Editing a nanobody against a bacterial cold shock protein

The target, a bacterial cold shock protein: MANGTVKWFNATKGYGFIAPEDGGADVFVHIRQVEQSGMSELQDNQKVSYEVETGRNGKSQATNIQAA

The starting nanobody, numbered sequentially along the chain: QVQLVESGGGPVEAGGSLRLSCAASGRIDDILELAWFRQAPGKEREFLSVLEWYGGETSIADSVKGRFTMSRDPAKITVYLQMNGLKPEDTAVYYCAAMTTVTETDPYKASDVDDWGQGTQVTVSS

This is the structural model for those sequences.
Amino acid sequence: MANGTVKWFNATKGYGFIAPEDGGADVFVHIRQVEQSGMSELQDNQKVSYEVETGRNGKSQATNIQAA
Amino acid sequence: QVQLVESGGGPVEAGGSLRLSCAASGRIDDILELAWFRQAPGKEREFLSVLEWYGGETSIADSVKGRFTMSRDPAKITVYLQMNGLKPEDTAVYYCAAMTTVTETDPYKASDVDDWGQGTQVTVSS
Repeated sequence: MANGTVKWFNATKGYGFIAPEDGGADVFVHIRQVEQSGMSELQDNQKVSYEVETGRNGKSQATNIQAA
Repeated sequence: QVQLVESGGGPVEAGGSLRLSCAASGRIDDILELAWFRQAPGKEREFLSVLEWYGGETSIADSVKGRFTMSRDPAKITVYLQMNGLKPEDTAVYYCAAMTTVTETDPYKASDVDDWGQGTQVTVSS
């Protein structure tokens, strides 16, 4: 479980980015992951907790996103 | 994984037109963007156009602006590339591409593509 702040999220684009609280690289979040958490979108500057999963192409994304 | 199937390529005379189609299947809910690239003999894959799936916005590379137009069928996961005023230098294999993750990089590069189609050949005779 990691904590971060939503840098921006754009439901029209279908994705956004989370800035990790520990200062690492921004983490991509797909709108499908937001929907699986019961939300329709994230708000800019919203605090969240999440997990990082590495995909088949070596790219990471946020999963299991929860309001913090 | 998204599977992409291109069609509509073939021989065409200079000045002619073709419309390419790309049908997506598989994990289509992951698609954020669909794009067209091409690869001429001996060259690297060149970005041509991209469509943002949720919003419907398109962008066209300067090299083909005014001649090529990208569109979609909103009832299906299908995109098109309308190519007008074709020239011999447009001869290439045309590839459909899917982005299911996005980096903060612009313009799009072939290394940013998550899934490729097998390509369709376009050959423009003089």

All structures and binding outcomes here are computed predictions, with no experimental measurement behind them.

The first variant was G55S+T101I+T103W. In the binder's CDR2, G55 made a backbone hydrogen bond with target T12. In CDR3, T101 lay against target F28 and K59, while T103 only brushed F17. Predicted engagement of the target intensified, and this became the working design. S55 kept only a light touch on T12, but I101 retained both neighbors and added a backbone hydrogen bond to K59. W103 and binder D114 also settled against that lysine. Larger nonpolar groups probably suited the phenylalanine ring and the lysine's hydrocarbon stem, though no single edit could be credited.

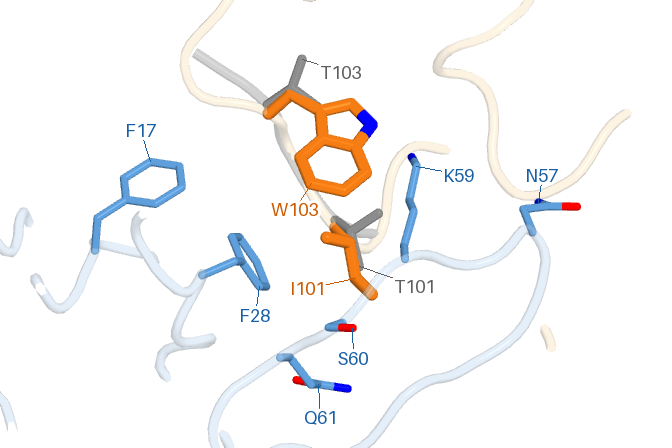
T101I and T103W near target F17, F28 and K59, with old side chains in gray, new ones in orange and target residues in blue. Dashes in these pictures mark polar contacts in a single prediction; only those that persist from model to model count as bonds in the text.

I101D+D115Y changed the new isoleucine beside target F28 and K59, along with a CDR3 aspartate that formed a salt bridge with target R56. Compared with the working design, it produced far looser predicted binding and was dropped. The nanobody could not be placed reliably on the target. Putting a carboxylate against an aromatic ring and removing a salt bridge could each have done harm.

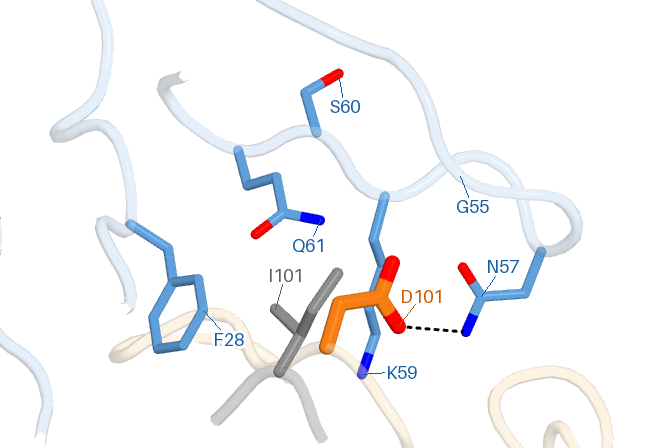
I101D with target F28, K59, S60 and Q61.

In Y54W+D112N+V113Q, the binder's CDR2 tyrosine had rested on target G14 and I31. In CDR3, D112 had a backbone hydrogen bond to target K59, and V113 grazed N57. The predicted verdict was strongly unfavorable, and the edits were discarded. No dependable bound structure emerged. The tryptophan may have been too bulky, or the lost negative charge may have mattered near K59.

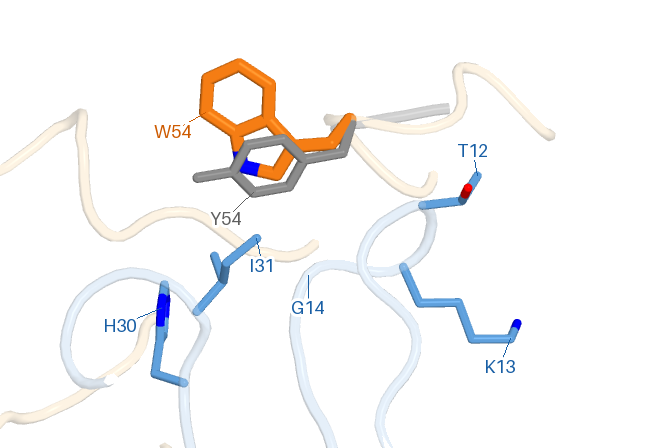
Y54W, laid onto the earlier design's pose, with target K13, G14 and I31.

L32I altered a CDR1 leucine that sat against target G14, Y15, F28 and H30. Modelled engagement grew stronger, and the edit joined the working design. The isoleucine touched the same residues, so the contacts did not explain the gain. Branching closer to the backbone may have fitted this aromatic strand surface better or steadied the loop.

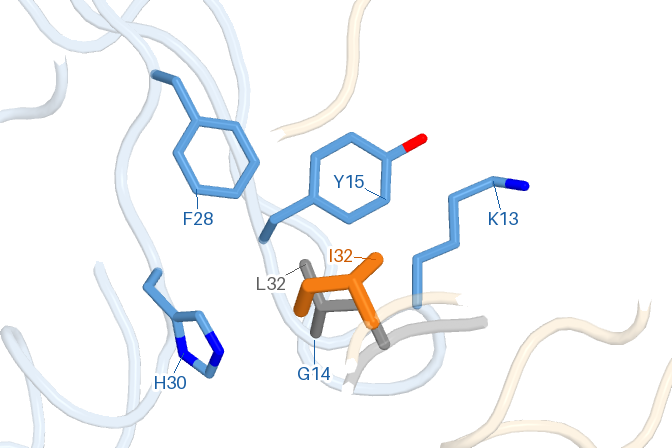
L32I with target G14, Y15, F28 and H30.

D114Y+D115W replaced adjacent aspartates in CDR3. D114 had a salt bridge with target K59, a hydrogen bond to N57 and a backbone hydrogen bond to R56, while D115 paired with the charge of R56. Predicted binding was much looser, and the working design stayed as it was. The variant had no trustworthy placement on the target. This basic stretch probably needed negative partners, which aromatic rings could not supply.

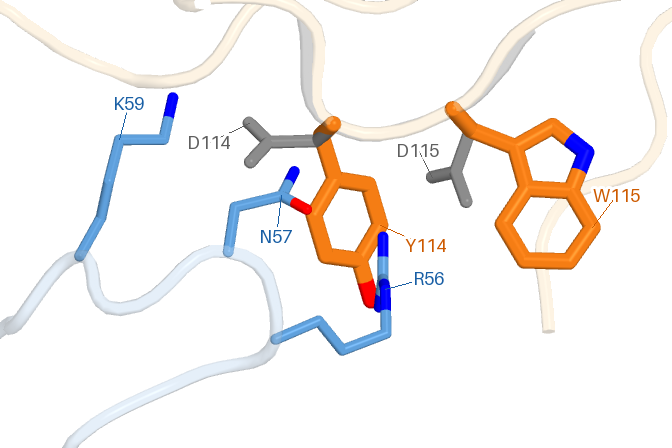
D114Y and D115W, laid onto the earlier design's pose, with target R56, N57 and K59.

I28T changed a CDR1 residue that had no consistent contact with the target. The computed verdict was neutral, and the edit was not kept. The threonine also stayed clear of the target, which probably explained why making this position more polar mattered so little.

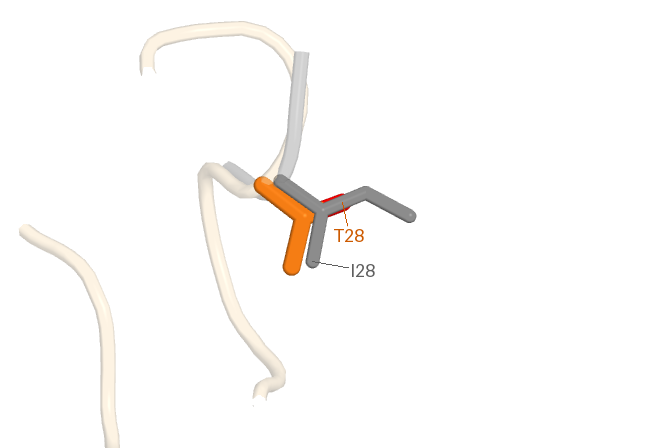
I28T, with no target residue close enough to be drawn.

D29T removed a CDR1 aspartate that lay against R32, in the target's helix, and formed a salt bridge with it. Predicted engagement persisted about unchanged, so the working design kept D29. The threonine still leaned on R32 without the charge pairing. That bridge apparently contributed little, as often happens when water competes for the charges.

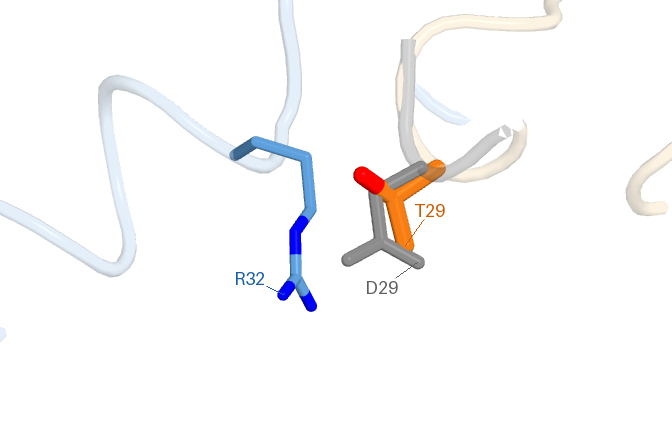
D29T beside target R32.

Y54P+S55I changed neighboring CDR2 residues, with Y54 covering target K13, G14 and I31, and S55 resting on T12. It gave roughly equivalent predicted binding and was not carried forward. P54 reached only K13, while I55 lay against both T12 and K13. Either the isoleucine made up for the lost ring or the tyrosine had been contributing modestly.

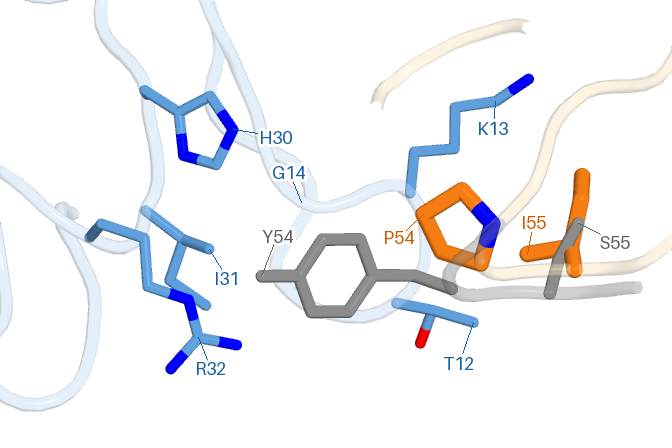
Y54P and S55I with target T12, K13, G14 and I31.

In E33Q+S55D, the binder's CDR1 glutamate had no lasting target contact, and the serine sat against target T12. The predicted verdict was favorable, and both edits entered the working design. Q33 lightly touched target Y15, and D55 formed a salt bridge with K13. Binder E52 gave up its own bridge to K13 and hydrogen bonded to Y15, while I101 gained contact with target S60. The aspartate may have freed E52 for a useful new role, but its effect could not be separated from that of E33Q.

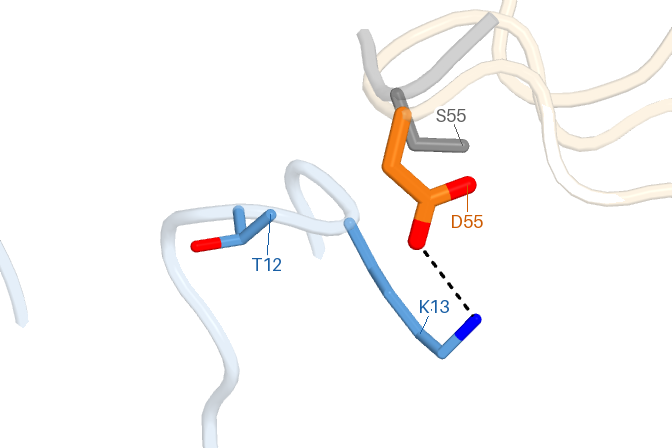
S55D with target T12 and K13.

D30E+I32P altered CDR1, where D30 made a backbone hydrogen bond to target H30 and I32 lay against Y15, F28 and H30. Predicted engagement waned sharply, and the variant was set aside. The computation gave no convincing complex. Proline was the likelier cause, since it restricts the backbone and offers less side chain to the aromatic surface, although neither edit was tested alone.

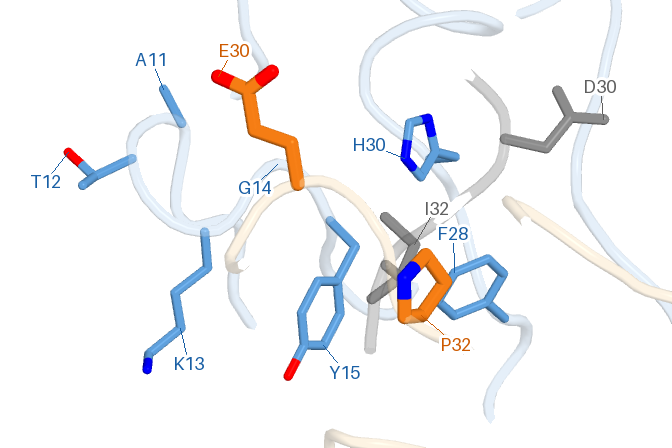
I32P and D30E with target G14, Y15, F28 and H30.

M99D+D106K changed CDR3 residues that were both without regular target contacts. Modelled binding was about equivalent, and the working design was retained. D99 formed a salt bridge with target K59, while K106 stayed out of the interface. Binder D30 took over the R32 bridge from D29, W103 reached target G58, and D114 lay against R56. These additions brought no net benefit, perhaps because D114 already answered the charge of K59.

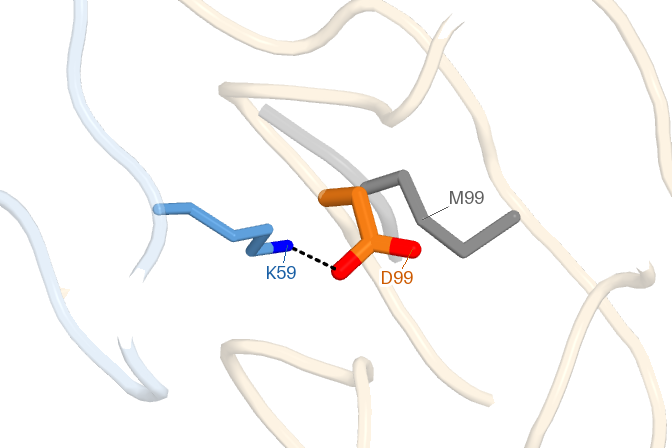
M99D beside target K59.

D115F changed only the binder aspartate that bridged to target R56. The predicted verdict was unfavorable, and D115 stayed. The phenylalanine did lie against the arginine, but that contact apparently could not replace the charge pairing. This supported the idea that losing D115 had contributed to the earlier declines with tyrosine and tryptophan there.

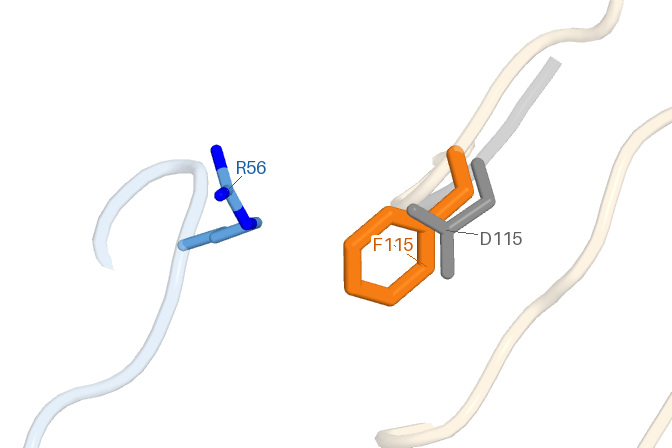
D115F beside target R56.

I28T came up again, now in the working design carrying Q33 and D55, where binder I28 still lay away from the target. Computed engagement held about level, and the isoleucine remained. As before, the threonine found no stable partner, consistent with a position outside the interface.

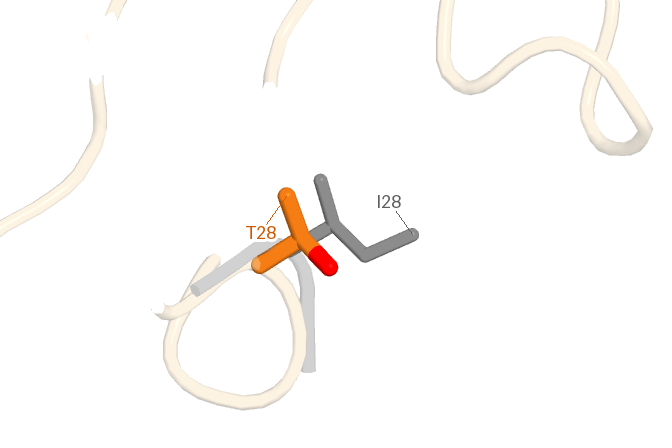
I28T, again without a target residue near enough to draw.

Q33W+Y54E+V102W involved every CDR. Q33 had skimmed target Y15, Y54 had covered K13, G14 and I31, and V102 had sat against Y15 and F28. The variant produced far looser predicted binding and was dropped. Its position on the target was too uncertain to read contacts from. The tryptophans may have crowded the area around Y15, and a glutamate may have been ill suited to lie near I31.

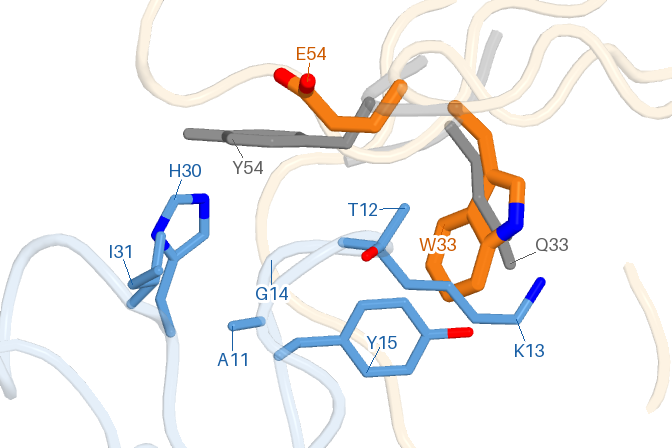
Y54E and Q33W with target K13, G14, Y15 and I31.

Y54M+T100F+E104G again changed the tyrosine over target K13, G14 and I31. In CDR3, T100 lightly touched target F28, H30 and R56. E104 lay against K7 and F17, with a salt bridge to K7 and a hydrogen bond to W8, though it also sat near the like charge of target D26. The computed verdict was unfavorable, and none of the edits was kept. M54 held K13 and G14 but lost I31, F100 made the same faint contacts as the threonine, and G104 merely grazed F17. Losing the glutamate's interactions seemed the best explanation, given that Y54P had shed the I31 contact in a neutral variant.

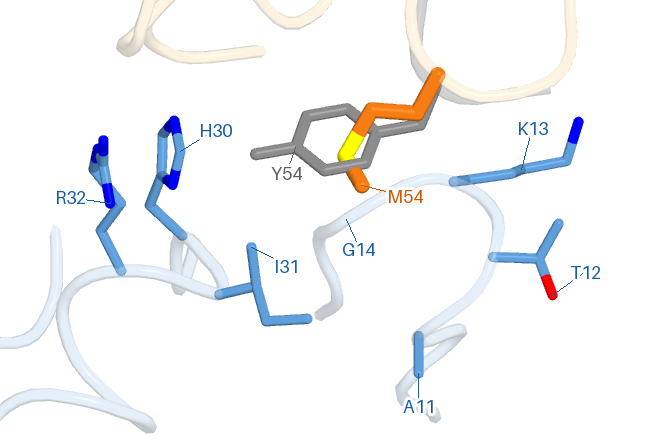
Y54M with target K13, G14 and I31.

In D29R+V102Y+D115N, the binder aspartates had formed salt bridges with target R32 and R56 respectively, and the valine had rested on Y15 and F28. Predicted engagement fell steeply, leaving the working design in place. No reliable binding geometry was found. The new arginine could have repelled R32, the tyrosine could have crowded the aromatic patch, and the asparagine lacked a charge to pair with R56.

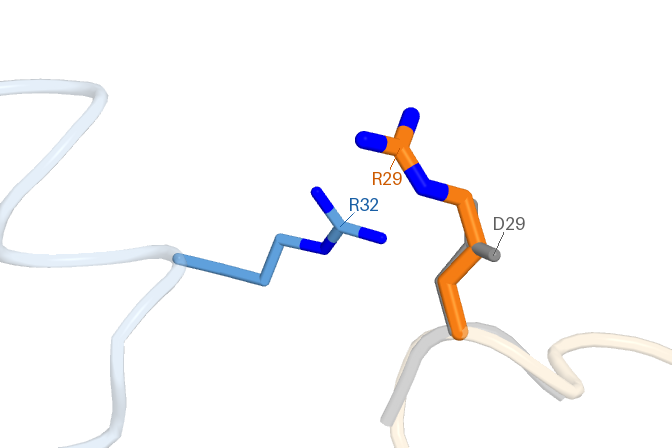
D29R, laid onto the earlier design's pose, beside target R32.

D30Q changed the CDR1 residue with a backbone hydrogen bond to target H30. It gave about equivalent predicted binding and was not adopted. The glutamine preserved that bond, which suggested that neither the aspartate's charge nor its shorter length was needed. It also pointed further toward proline as the problem in D30E+I32P.

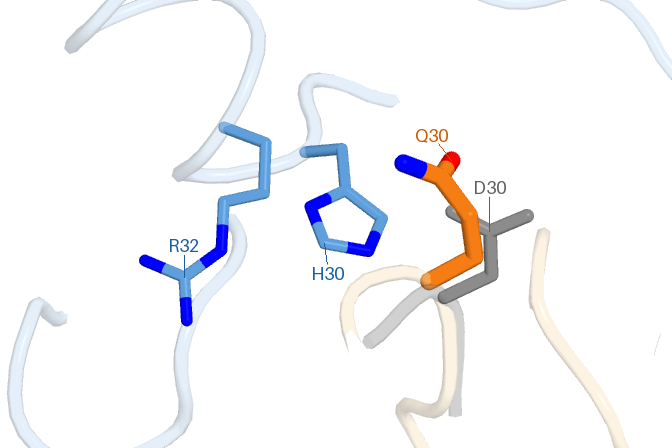
D30Q with target H30 and R32.

The best design overall was the working design reached with E33Q+S55D, which differed from the start by L32I+E33Q+G55D+T101I+T103W. It was predicted to bind far better than the starting nanobody, and its interface was modelled with confidence.

Its sequence: QVQLVESGGGPVEAGGSLRLSCAASGRIDDIIQLAWFRQAPGKEREFLSVLEWYDGETSIADSVKGRFTMSRDPAKITVYLQMNGLKPEDTAVYYCAAMTIVWETDPYKASDVDDWGQGTQVTVSS

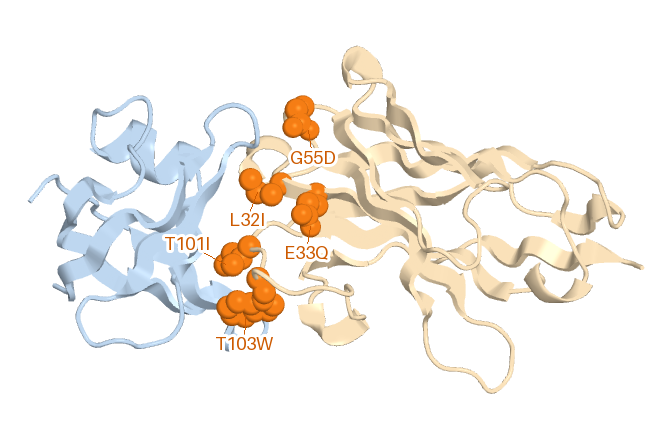
The whole final complex, with the target in pale blue, the binder in pale orange and side chains that differ from the start as orange spheres.

Taken together, the predictions favored compact nonpolar side chains over the target's aromatic strands, with acidic partners for the surrounding basic residues. Binder I32, I101 and V102 covered the patch formed by target Y15, F28 and H30, and W103 lay against K59. Of these, only the preference for isoleucine over leucine at 32 was shown by a single edit. The clearest charge requirement was aspartate at binder 115, facing target R56. The favored design also paired D114 with K59, E104 with K7 and D55 with K13, although those positions were only changed alongside others. Backbone hydrogen bonds from binder 112 to 114 tied CDR3 to target R56, N57 and K59.

The predictions tolerated threonine at binder 28 or 29 and glutamine at 30, and a variant adding another acid near K59 gained nothing. They argued against removing the charge at 115. With less certainty, because the edits came in groups, they also disfavored proline at 32, aspartate at 101, large aromatics at 102 or 114, glycine at 104 and a positive charge facing target R32.